The target was the DUF3052 domain-containing protein.

Target sequence: MSSTMSLAKKLNLKDGMKVRVVGKPADIDLDDVAVTSSPQAQALLVFVKTLAEVDAKCAPLIEAAKADRLAWAAYPKAGQMGTDLNRDVLWNHLEKQGIQGVRLVSIDAVWSAMRFRPAK

Starting nanobody, numbered sequentially along its chain: EVQLVESGGGLVQAGGSLRLFCAASGFDDDSYTDSWLRQAPGKRREWVALINIFDKISYADSVKDRFTISRDNAKNTVSLQMNSLKPEDTAIYFCARTNGVVSGSGVDAYDYWGQGTQVTVSS

All structures and binding outcomes here were predicted by computer, and none was measured in an assay.

We begin with V101->L in the binder's CDR3, which was predicted to be advantageous. Valine had rested against target V102 and shared a backbone hydrogen bond with it. Leucine kept both contacts and also reached target Q100. In CDR2, binder I53 gained contact with target R103, and binder F54 with target G101 and M114, so the longer side chain may have helped both loops settle. This design became the incumbent.

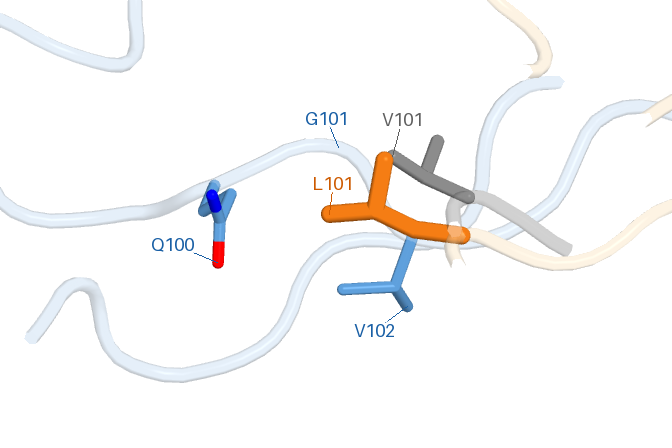
The V101->L edit beside target Q100, G101 and V102, with the old side chain in gray, the new one in orange and target residues in blue. Dashes in these pictures mark polar contacts in a single prediction; the text counts only contacts that most of the models share.

In CDR2, I53->V was predicted to be damaging. Isoleucine had lain across target V102, R103 and L104, while its backbone hydrogen-bonded to target R87. Valine, one carbon smaller, kept that bond but packed only against L104. It probably left too much of this surface uncovered, and I53 stayed.

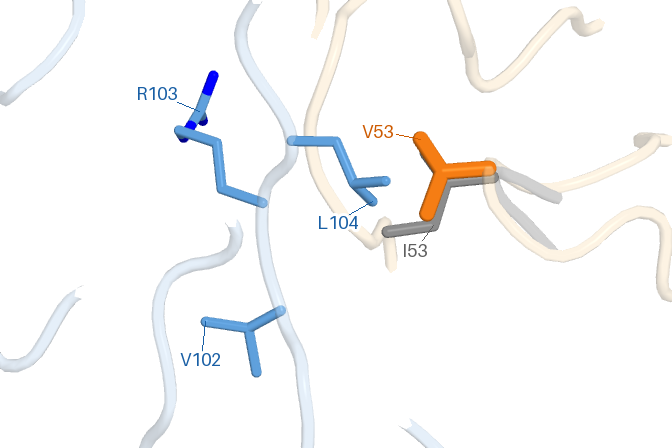
The I53->V edit with target V102, R103 and L104.

The next design carried G100->N in CDR3, and the prediction was again a damaging one. Glycine had only grazed target V102 and R103, whereas asparagine hydrogen-bonded to R103. Binder D29 and L101 picked up some packing, but binder D30 lost its hydrogen bond to target S112, and binder I53 and F54 lost touch with target R103 and G101, respectively. The gains apparently did not cover those losses, and the edit was dropped.

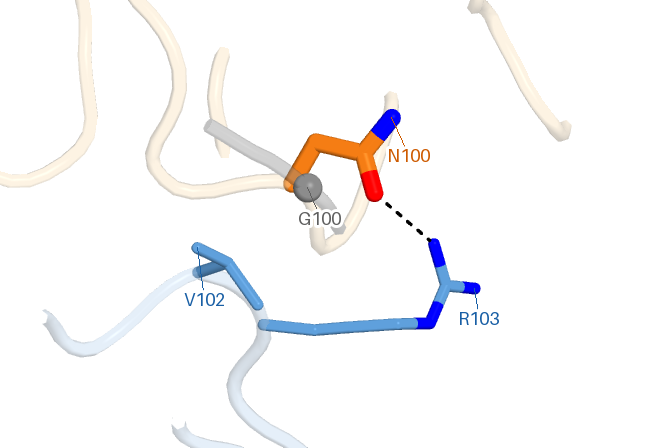
The G100->N edit near target V102 and R103.

Reversing a charge in CDR1 with D28->K was computed to be damaging. Aspartate had formed a salt bridge with target K10, while lysine merely brushed target S106. Losing that pair, and placing a positive charge near another one, was the likely cost. The incumbent kept D28.

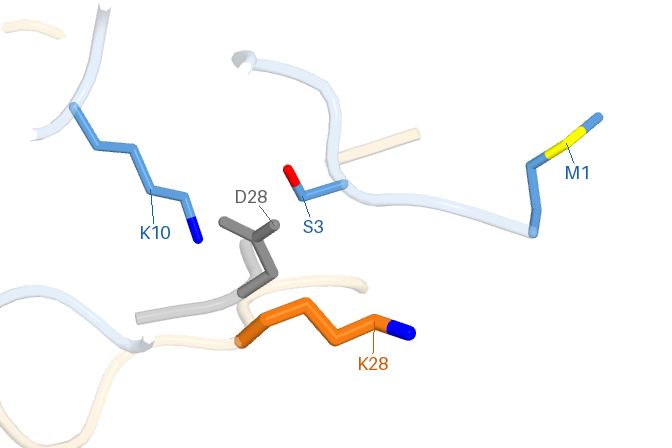
The D28->K edit with target M1, S3 and K10.

For N99->W in CDR3, the predicted effect was severely damaging. In the incumbent, asparagine had leaned on target R103, hydrogen-bonded to it, and paired its backbone with that of target L104. The tryptophan design could not be placed reliably on the target, so there were no new contacts to read. A bulky double ring plausibly did not fit where the two backbones ran so close, and N99 remained.

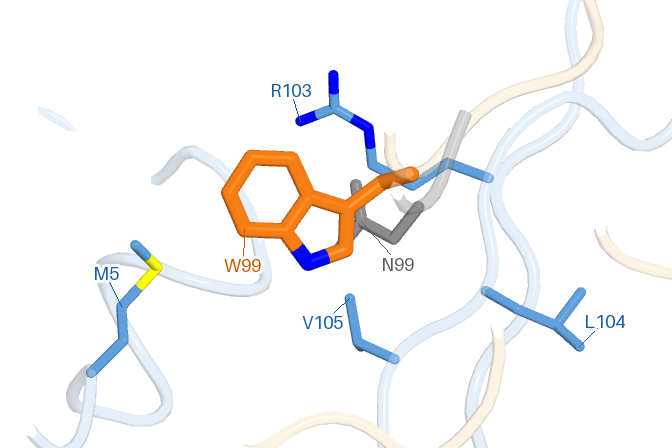
The N99->W edit among target M5, R103, L104 and V105.

Further along the binder's CDR3, S103->T was predicted to be tolerated, with essentially no change. Neither serine nor threonine made lasting contact with the target, so the extra methyl group presumably had nothing to help or hinder. The edit was not carried forward.

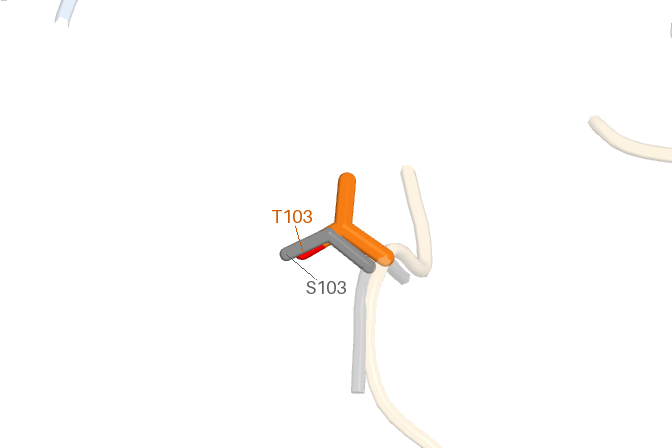
The binder's S103->T edit, with no target residue near enough to be drawn.

Back at binder position 100, G100->E came out as damaging in the prediction. Where glycine had hardly met the target, glutamate formed a salt bridge with target R103, and binder N99 lost its hydrogen bond to that arginine. Holding a long, flexible side chain in place may have cost more than the bridge returned, though the contacts alone did not settle this. The incumbent stood.

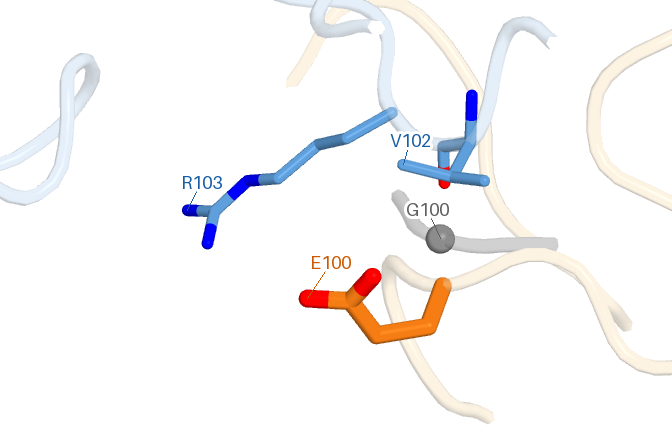
The G100->E edit beside target V102 and R103.

A design with S31->L in CDR1 was predicted to be highly damaging. Serine had made only glancing contact with target R87 and L104, yet with leucine no dependable arrangement of the complex emerged. Light contact need not mean spare room, and this spot may have suited only a small or polar residue. Serine was retained.

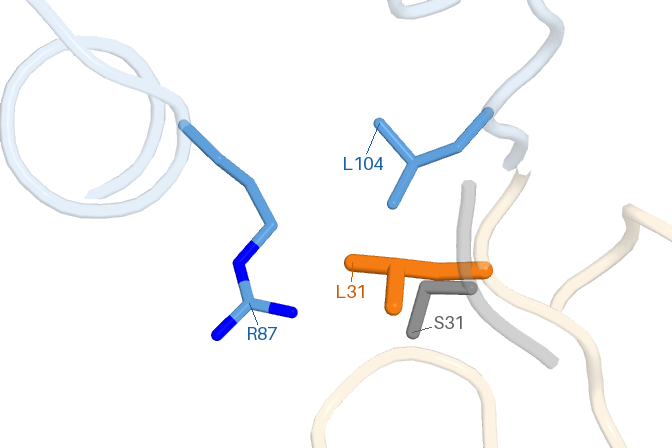
The S31->L edit with target R87 and L104.

Next came G100->D, an edit predicted to be advantageous. Aspartate replaced glycine's faint contacts with a salt bridge to target R103, and binder N99 gave up its hydrogen bond to that residue. Glutamate had made the same trade, so the contacts did not explain the difference. A reasonable inference is that charge and length mattered together: asparagine had the size without the charge, and glutamate had the charge on a longer arm. The new incumbent carried V101->L/G100->D.

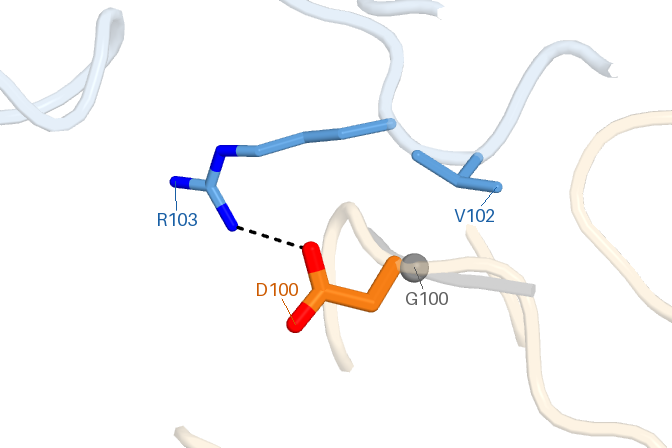
The G100->D edit with target V102 and R103.

Enlarging an aromatic ring in CDR2 with F54->W was predicted to be strongly damaging. Phenylalanine had nestled against target W91, G101 and M114. Tryptophan instead hydrogen-bonded to target D88, and binder I53 shifted its packing from target V102, R103 and L104 to R87. Although binder L101 gained contacts, the larger ring seemed to have pulled CDR2 out of its hydrophobic seat. F54 was kept.

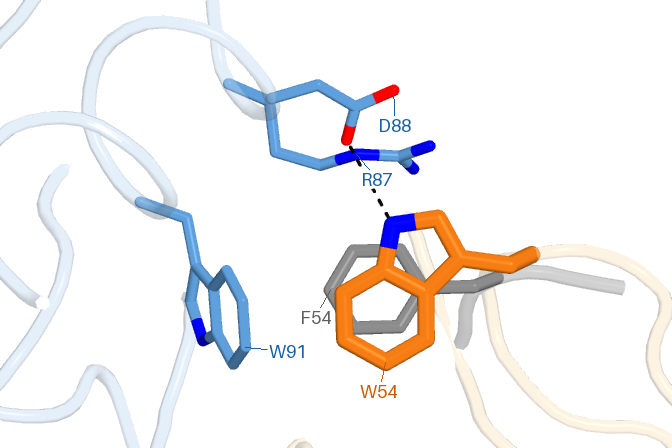
The F54->W edit near target R87, D88 and W91, with the old binder laid onto the new pose.

With D28->M, the computed outcome was severely damaging too. Aspartate had touched target S3 and bridged to target K10, whereas the methionine design found no trustworthy placement. Both a positive and a neutral replacement had now fared badly, which suggested that the negative charge was what mattered here. The incumbent was unchanged.

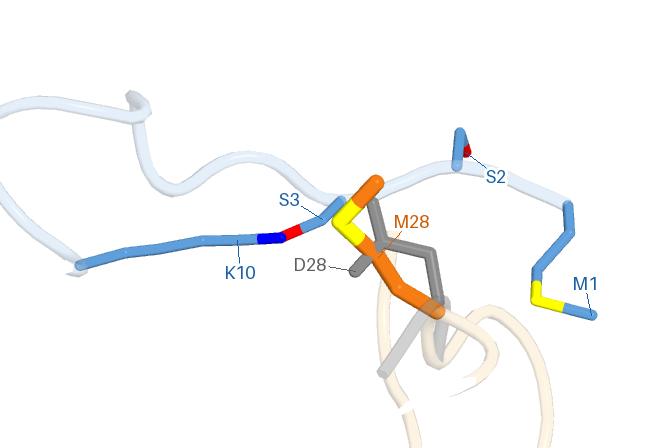
The D28->M edit near target M1, S2, S3 and K10, with the variant laid onto the earlier design's pose.

Exchanging one isomer for another, I53->L, was predicted to be advantageous. Leucine preserved the backbone hydrogen bond to target R87 and the packing against target R103 and L104, but let go of target V102. The contacts therefore offered no clear reason for the gain. Perhaps moving the branch one carbon further from the backbone allowed a more comfortable fit at the same size. The incumbent now held V101->L/G100->D/I53->L.

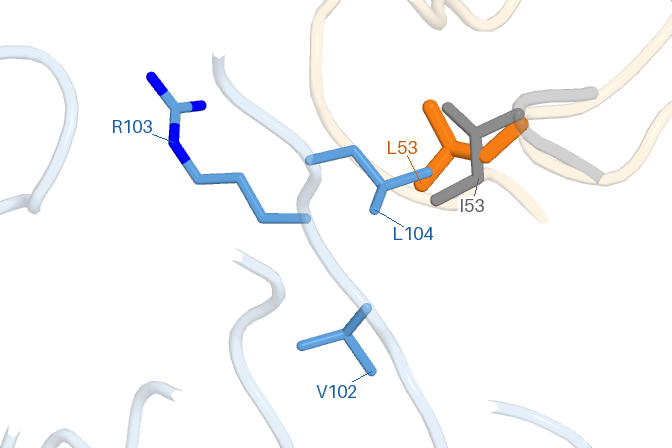
The I53->L edit beside target V102, R103 and L104.

At the same position, L53->E was predicted to be heavily damaging. Leucine had covered target R103 and L104, but with glutamate the binder's placement became too uncertain to interpret. Despite the arginines nearby, this site apparently called for nonpolar packing, and partly burying a charge would be costly. Leucine stayed.

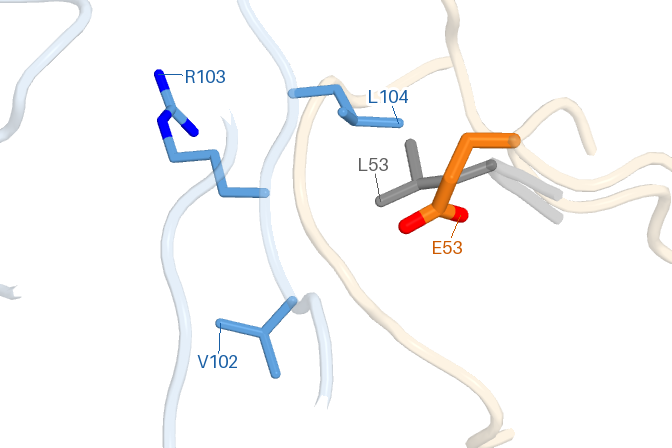
The L53->E edit with target V102, R103 and L104, the variant being laid onto the earlier design's pose.

The aromatic edit L53->F also gave a strongly damaging prediction. Phenylalanine kept the backbone bond to target R87 and the contact with L104, but left target R103 to lie against R87 and W91. Its binder neighbors lost contacts: F54 with target G101 and M114, and D55 its salt bridge with target R87. Binder D100 and D111 gained interactions with target R103, evidently without compensating. The ring may have competed for the space F54 needed, and the edit was discarded.

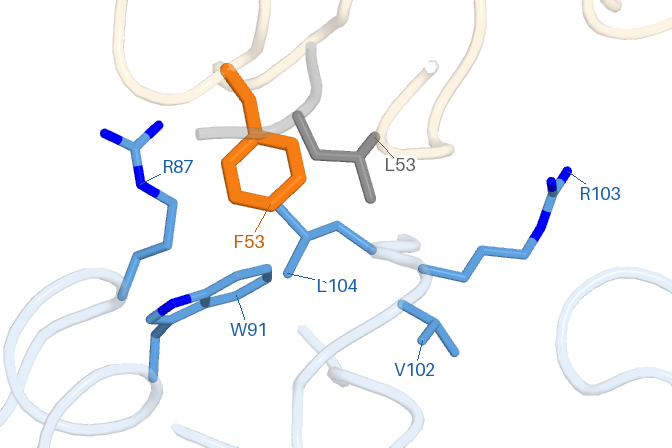
The L53->F edit among target R87, W91, V102, R103 and L104.

Also in CDR2, D55->F was predicted to be severely damaging. Aspartate had formed a salt bridge with target R87, and phenylalanine found no stable partner in its place. Binder D30 also lost contact with target K77, as did binder F54 with target G101. The edit seemed to exchange a useful charge pair for an idle hydrophobic ring, so D55 remained.

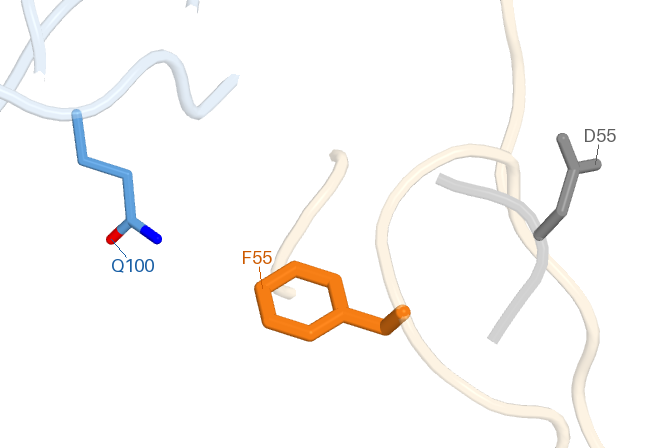
The D55->F edit with target Q100, showing the old binder laid onto the new pose.

The best design overall was thus V101->L/G100->D/I53->L. Together these edits were predicted to be highly advantageous over the starting nanobody, although confidence in the modelled interface was only moderate.

Final sequence: EVQLVESGGGLVQAGGSLRLFCAASGFDDDSYTDSWLRQAPGKRREWVALINLFDKISYADSVKDRFTISRDNAKNTVSLQMNSLKPEDTAIYFCARTNDLVSGSGVDAYDYWGQGTQVTVSS

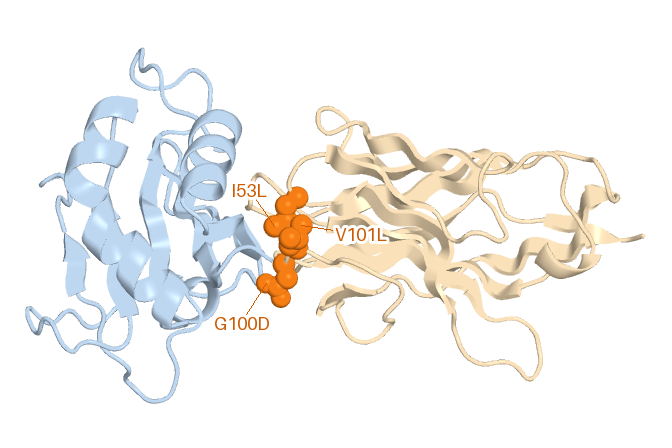
The whole final complex, with the target in pale blue, the binder in pale orange and the side chains that differ from the start as orange spheres.

So what did this target want from a binder? The predictions favored a close fit along the target strand from Q100 to S106, supported by acidic residues facing its basic side chains. In CDR3, binder N99 and L101 made backbone hydrogen bonds with target L104 and V102, with leucine preferred to valine at 101. Between them, aspartate at binder position 100 paired with target R103 and did better than glycine, asparagine or glutamate.

In CDR2, the predictions favored leucine at 53 against target R103 and L104, phenylalanine at 54 on the patch around target W91 and M114, and aspartate at 55 opposite target R87. In CDR1, they favored aspartate at 28 for target K10 and a small serine at 31. Binder D29, meeting target K10, V105 and S106, and binder D30, meeting target K77 and S112, also supported the modelled interface, but neither was varied.

The edits to avoid, by these predictions, were added bulk at binder positions 31, 54 and 99, a shorter, charged or aromatic side chain at 53, and loss of the acid at 28 or 55. A new hydrogen bond or salt bridge was not enough by itself, probably because the side chain making it also had to fit among its neighbors.